The target is a THUMP domain containing protein from Entamoeba histolytica.

Target sequence: MKSFEDNTIKHDEKDDIDQQLAKELEALKKKNFIYDTGVECMLYCEVPYDAIQVVSQLFDGAKKEGIVMKETQKIVPLQKVVMASSMEKLLKSVKDLLNEIHTEKYNTFAISYNCRHNSNYSRDIVIKNVADLMPKEWKVNLKDPDVTVMIEIFYRGLGVSFVEGEVLKKYNHFNIQRYIQSE

Starting minibinder sequence: MRFDRPGVLIESTVPPEESIDEPFFIVLIAASAPGVRRFRILSADRRAGRMRVRLEARDGRTVVVEIRYRR

Predicted structure:
Amino acid sequence: MKSFEDNTIKHDEKDDIDQQLAKELEALKKKNFIYDTGVECMLYCEVPYDAIQVVSQLFDGAKKEGIVMKETQKIVPLQKVVMASSMEKLLKSVKDLLNEIHTEKYNTFAISYNCRHNSNYSRDIVIKNVADLMPKEWKVNLKDPDVTVMIEIFYRGLGVSFVEGEVLKKYNHFNIQRYIQSE
Amino acid sequence: MRFDRPGVLIESTVPPEESIDEPFFIVLIAASAPGVRRFRILSADRRAGRMRVRLEARDGRTVVVEIRYRR
Repeated sequence: MKSFEDNTIKHDEKDDIDQQLAKELEALKKKNFIYDTGVECMLYCEVPYDAIQVVSQLFDGAKKEGIVMKETQKIVPLQKVVMASSMEKLLKSVKDLLNEIHTEKYNTFAISYNCRHNSNYSRDIVIKNVADLMPKEWKVNLKDPDVTVMIEIFYRGLGVSFVEGEVLKKYNHFNIQRYIQSE
Repeated sequence: MRFDRPGVLIESTVPPEESIDEPFFIVLIAASAPGVRRFRILSADRRAGRMRVRLEARDGRTVVVEIRYRR
């Protein structure tokens, strides 16, 4: 369990927003954002904004500051997270994300499927149903897709992200150890 | 546990309470503050167990937090 022992807050003198940010930081000290997934050595951390941006900022900062990662292997951003209870919830999560992106920017896709400690889903059935939801103009490209639909199932949790191919390549498929050591 | 918010999935080789990678868990906690829209790690000192992180609010105002963690 982690906690803040000492804090120093330095900010501009904007009254209402400064007070609000300070209150949010104090509430953070009392709230647990990191959860046991039920899968050994896997944690889930909720974030209040773009999960891909959070992971990118973390990876860039860790590499810039030379922070050595010894036990952490992957930190995977999940844009939608739901209970892993049905195919319907999985497909709805994919549909909802599709409505939030500019699909006309991409021509090709791939699907990344990982499932741990859950026997309620078939890999082939998930991949087929997800592929059927993609824009008809999108073609499959397993080697260098414009966007990858990442699907992570971890016991009772299910997460989905649409990740641009450039981002996946830049961050070594979200393997923090490989990213820090690259270049 | 209710899974209804976006987040990050962290995979490691050891249980989290035994990990020496604790600075990243602390940064993720700080980035989870409701008013934050961006953060930047400014510096990290593993020997002192200290990290400085700039948090940016939605209106562009910033605050620097000094985070101490178990060495």

All structures and binding effects described here come from computation, not from measurement.

## Variant 1: L28I/A57R

Owing to L28I/A57R, the complex is predicted to strengthen. In the binder's helix, Ile28 keeps leucine's contacts with target Cys45 and Leu58 and adds Val47. Binder Ala57 only grazed target Leu21, whereas Arg57 forms a salt bridge with target Glu24. Better hydrophobic fit, charge pairing or both may be responsible. This variant becomes the baseline.

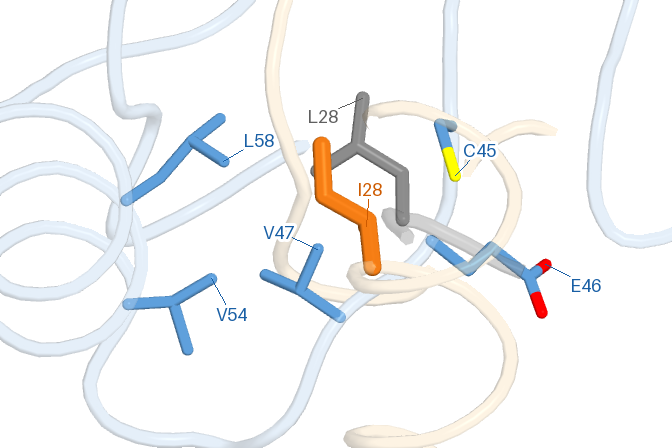
L28I near target Cys45, Val47 and Leu58, with the old side chain gray, the new one orange and target residues blue. Each close-up shows one of several predicted models, with close polar atoms joined by dashes; only those that persist from model to model count as bonds in the text.

## Variant 2: V8D/V14R

In this model, V8D/V14R appears to leave the binder far worse at binding, with no reliable pose. In the baseline, Val8 of the binder's first strand pairs with target Cys45 through its backbone and nestles against Val47, Val55 and Ile75. Binder Val14 rests on target Glu71. Burying aspartate among hydrophobic residues is a likely cost, though Arg14 may contribute.

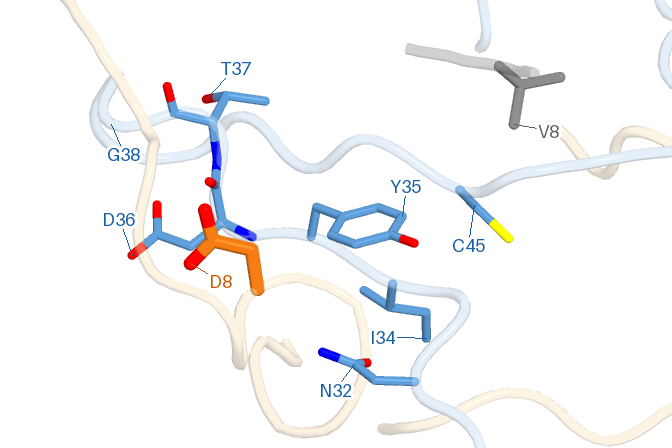
V8D laid onto the baseline pose, near target Ile34, Tyr35 and Cys45.

## Variant 3: F39I/E66Q

F39I/E66Q leaves the binder's predicted hold on the target looser than the baseline's. Phe39, in the binder's second strand, covers target Val54, Gln57 and Leu58, and the smaller isoleucine loses Val54. Binder Gln66 keeps glutamate's backbone pairing with target Lys10, so the missing ring is the more visible suspect.

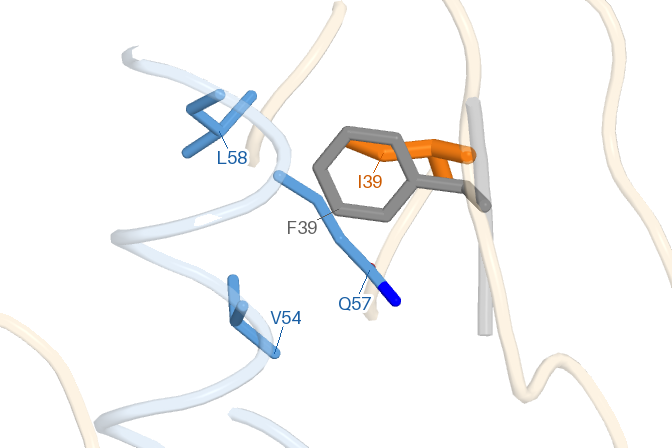
F39I beside target Val54, Gln57 and Leu58.

## Variant 4: V36T/I41T

The modelled interaction between the target and the V36T/I41T variant suffers. Binder Val36 had no stable contact, and Thr36 merely brushes target Gln57. Binder Ile41 lay against target Gly61, which the shorter, polar threonine no longer does. Binder Phe39 also loses target Val54, suggesting that this strand sits less snugly.

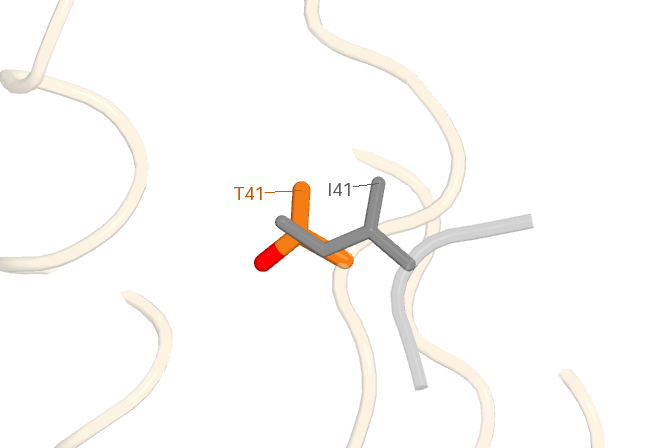
I41T with the old binder laid onto the new pose, and no target residue close enough to draw.

## Variant 5: F3S/S12L/R57K

With F3S/S12L/R57K, the complex is predicted to stay about as strong as before. Binder Ser3 gives up phenylalanine's broad contact with target Tyr44, Met83, Phe154 and their neighbors, and Lys57 drops the salt bridge to target Glu24. There may be compensation: binder Met1 settles onto target Tyr44 and Phe154, while Leu12 adds packing against target Cys41, Leu43 and Thr72. The baseline stands.

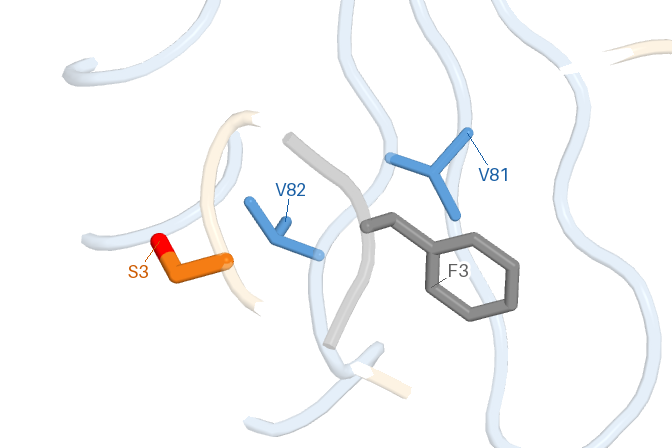
F3S near target Val81 and Val82, with the old binder laid onto the new pose.

## Variant 6: S19Y/R58F

In this model, S19Y/R58F appears to leave the binder no better or worse at binding. In a binder loop, Tyr19 trades serine's hydrogen bond to target Glu71 for packing on Leu43 and Glu71, while binder Asn-free neighbors Ile20 and Asp21 each lose a bond to Glu71. Gains and losses seem to cancel. Neither residue at binder position 58 makes a lasting contact.

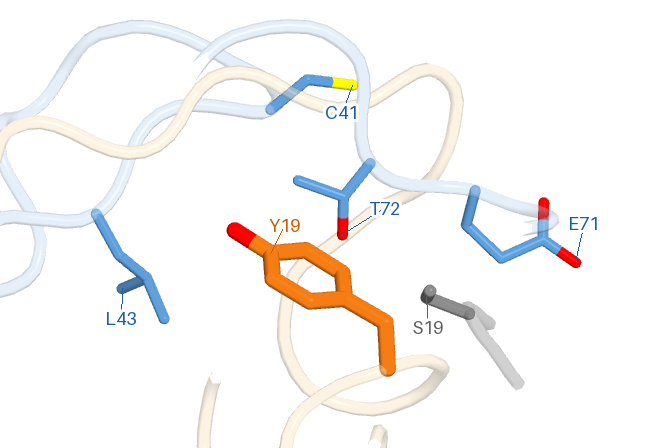
S19Y beside target Cys41, Leu43, Glu71 and Thr72.

## Variant 7: L9G/F39K/R58H

L9G/F39K/R58H leaves the predicted hold far looser, and no dependable pose emerges. Glycine removes the binder side chain that lay on target Met42, Glu152 and Phe154, and adds flexibility to a paired strand. Lys39 brings a charge to the site facing target Val54 and Leu58. Either could be damaging, whereas binder Arg58 had no stable contact to lose.

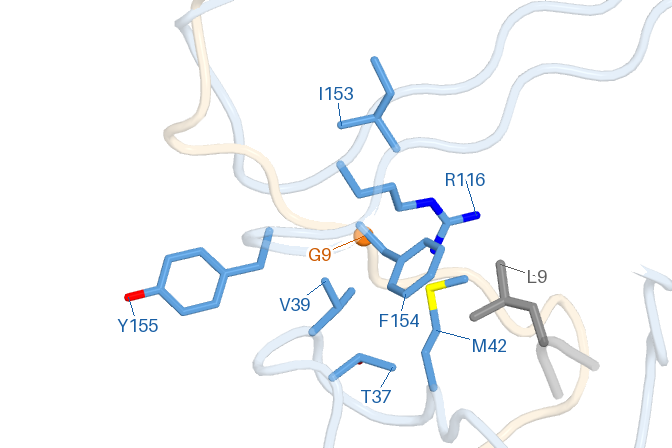
L9G laid onto the baseline pose, near target Met42, Arg116 and Phe154.

## Variant 8: L42Q/R57K

The predicted interaction between the target and the L42Q/R57K variant is essentially unaffected. Binder position 42 only skims target Glu65 with either side chain. Lys57 again loses the salt bridge to target Glu24 without an evident penalty, suggesting that this pairing matters little. Neither change is kept.

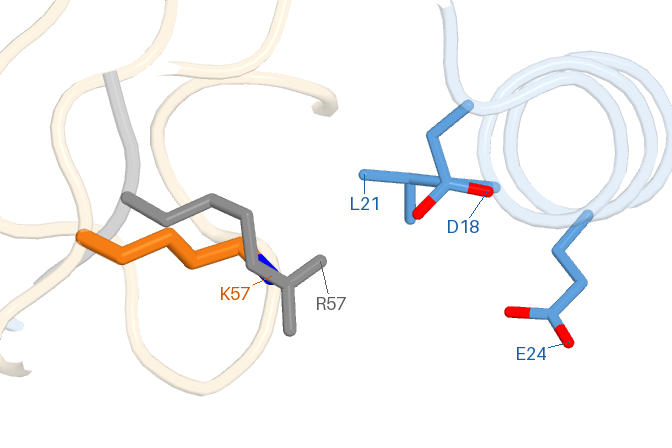
R57K near target Asp18, Leu21 and Glu24.

## Variant 9: F24I/F39Y/S43N

Owing to F24I/F39Y/S43N, the modelled complex weakens. Phe24, in the binder's helix, reaches target Leu58, Ala62, Ile67 and Met69, but isoleucine retains only Met69. Binder Tyr39 makes only glancing contacts, perhaps because its hydroxyl fits poorly where phenylalanine sat. Binder Asn43 loses serine's faint touch on target Glu65. Both aromatic sites lose packing, so neither can be singled out.

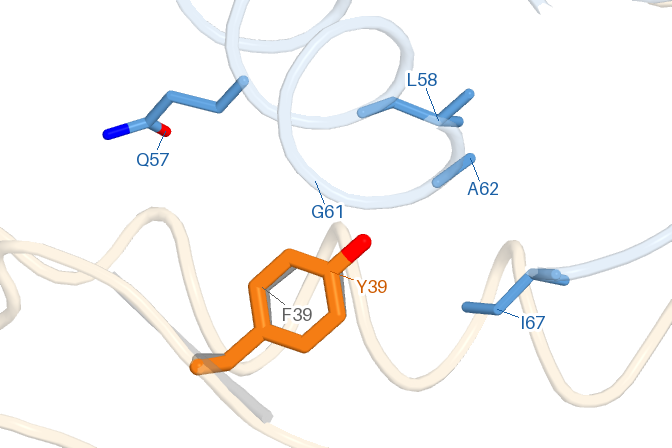
F39Y near target Gln57, Leu58 and Gly61, with the old binder laid onto the new pose.

## Variant 10: I20N/I29Q

In this model, I20N/I29Q appears to leave the binder far better at binding. Binder Asn20 gives up packing on target Lys70 but keeps its backbone bond to Glu71. In the helix, Gln29 loses isoleucine's contacts with target Phe4 and Ile34, still lies against Leu28 and Phe33, and hydrogen bonds to the target backbone at Leu28 and Lys31. Glutamine may suit a site that mixes hydrophobic surface with available backbone groups, although Asn20 could share the credit. This is the new baseline.

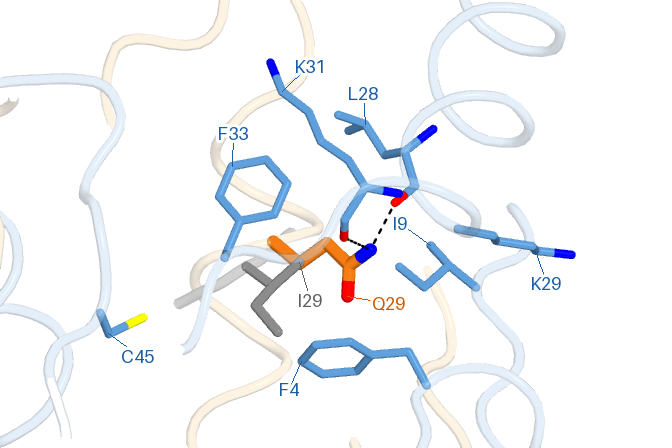
I29Q among target Phe4, Leu28, Lys31 and Phe33.

## Variant 11: A33H/V65I

A33H/V65I leaves the computed hold looser than the baseline's. Binder His33 engages target Glu24 and Leu28, where alanine made only light contact. In the binder's last strand, Ile65 keeps valine's contact with target Ile9 but loses Lys10 and Leu25. Binder Val8 and Phe25 also shed packing, so the larger side chains may disturb the wider fit.

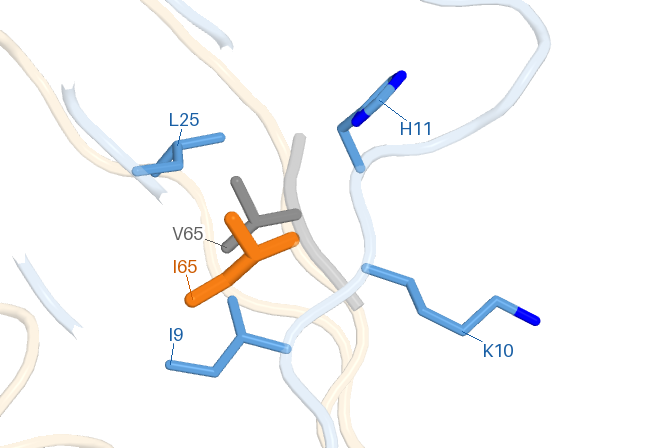
V65I near target Ile9, Lys10, His11 and Leu25.

## Variant 12: S19L/S32A/P34A

The predicted interaction between the target and the S19L/S32A/P34A variant suffers. Binder Leu19 packs against target Leu43 and Glu71, but the backbone bond to Lys2 disappears. At the end of the binder's helix, Ala32 keeps target Phe33 while losing Leu28 and Pro48, and Ala34 loses proline's contact with target Glu24. These small losses may add up.

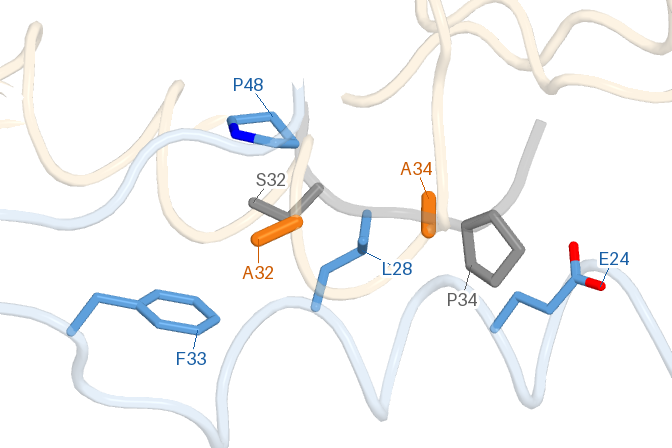
S32A and P34A near target Glu24, Leu28, Phe33 and Pro48.

## Variant 13: E22P/P34A/V65I

Owing to E22P/P34A/V65I, the complex is expected to strengthen. Just before the binder's helix, Glu22 lay on target Leu43, whereas Pro22 meets Ile67 and Met69 and may stiffen the loop. Binder Ala34 again loses target Glu24, and Ile65 again retains only target Ile9. Both appeared in variants predicted to be weaker, making proline the likeliest contributor, though it is never tested alone. All three changes enter the baseline.

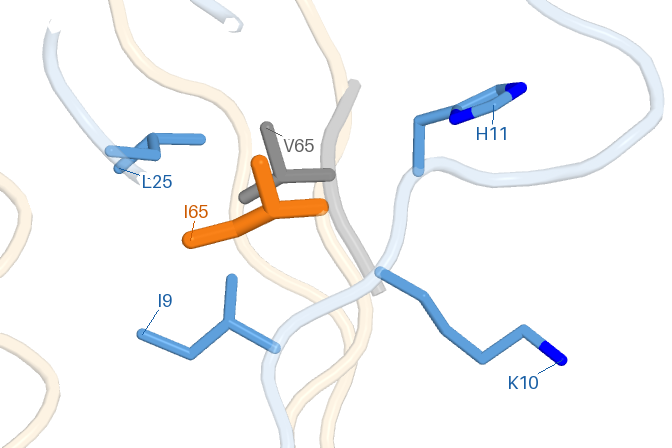
V65I beside target Ile9, Lys10, His11 and Leu25.

## Variant 14: D4A/V14A/A30P

In this model, D4A/V14A/A30P appears to leave the binder far worse at binding. Binder Ala4 removes a negative charge near target Glu46, and Ala14 still touches target Glu71. Pro30 loses only alanine's faint contacts with target Ile9 and Leu28, but proline within a helix disrupts backbone hydrogen bonding. That could explain why the pose shifts and distant contacts vanish.

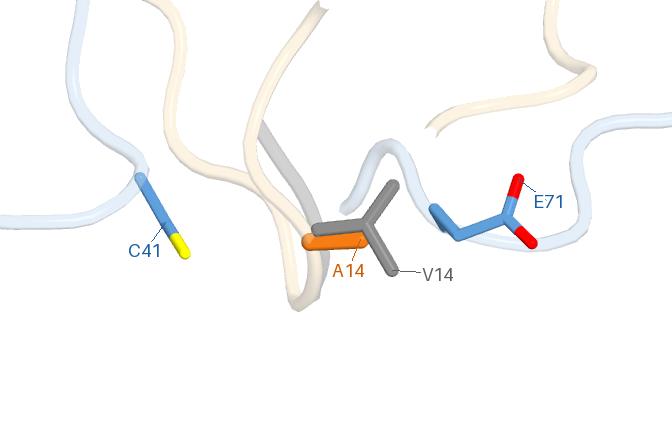
V14A beside target Cys41 and Glu71.

## Variant 15: F24Y/I28V/I67L

F24Y/I28V/I67L leaves the predicted hold far looser. Binder Tyr24 keeps target Leu58 and Met69 but loses Ala62, Ile67 and Ile75, so its hydroxyl may be unwelcome in this hydrophobic pocket. Binder Val28 exchanges target Leu58 for Val54, and Leu67 loses light contacts with target Thr8 and Ile9. Poorer seating of the helix is a plausible cause.

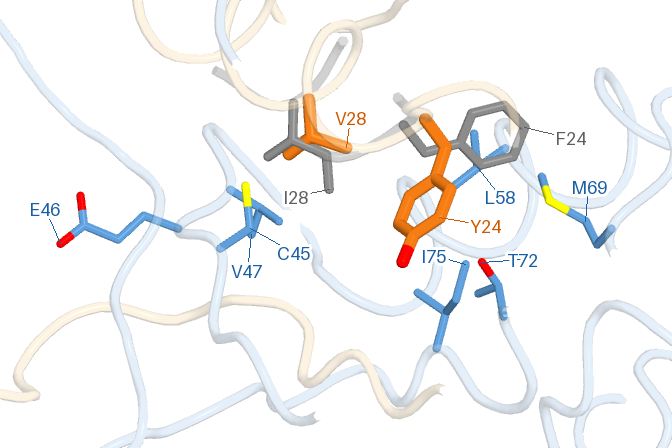
F24Y and I28V near target Cys45, Val47, Leu58, Met69 and Ile75.

## Variant 16: A30E/I67H/R68Q

The modelled interaction between the target and the A30E/I67H/R68Q variant suffers. Binder Glu30 only grazes target Lys29, and His67 has no stable contact. Binder Gln68 removes a like charge near target Lys10, but also loses arginine's packing there and its backbone pairing with target Thr8. Fraying of this strand may outweigh any electrostatic relief.

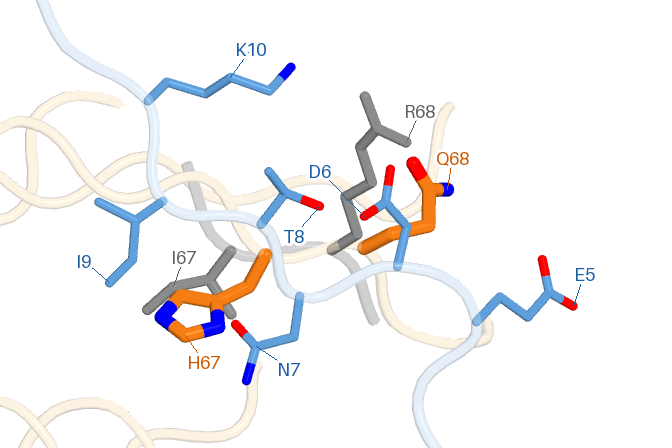
R68Q and I67H near target Thr8, Ile9 and Lys10.

## What the predictions favor

The best design is variant 13, which carries I20N/E22P/L28I/I29Q/P34A/A57R/V65I. It is predicted to bind far better than the start, with a confidently modelled interface.

Final sequence: MRFDRPGVLIESTVPPEESNDPPFFIVIQAASAAGVRRFRILSADRRAGRMRVRLERRDGRTVVIEIRYRR

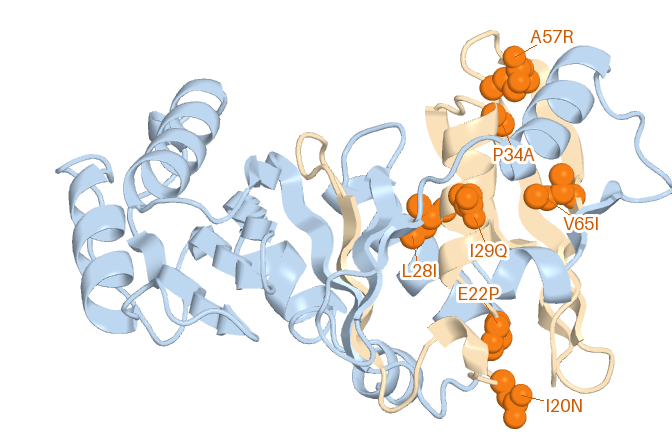
The final complex, with the target pale blue, the binder pale orange and side chains that differ from the start as orange spheres.

The predictions favor a binder whose first strand pairs with the target backbone on both sides, with hydrophobic Val8 facing target Val47, Val55 and Ile75, and Leu9 facing Met42 and Phe154. Around target Leu58, they favor phenylalanine at binder positions 24 and 39 and isoleucine at 28 and 41. Every variant replacing those phenylalanines is predicted to be weaker, although each carries other changes too.

Around this core, the favored combinations place asparagine at binder position 20, proline at 22, and glutamine at 29, where it can both pack and hydrogen bond. The binder's last strand appears best kept paired with target Thr8, Lys10 and Asp12. Binder positions 42 and 57 seem tolerant.

The predictions argue against charges at the hydrophobic sites, glycine in the first strand, proline in the middle of the helix, and either smaller side chains or added hydroxyls at the two phenylalanine positions.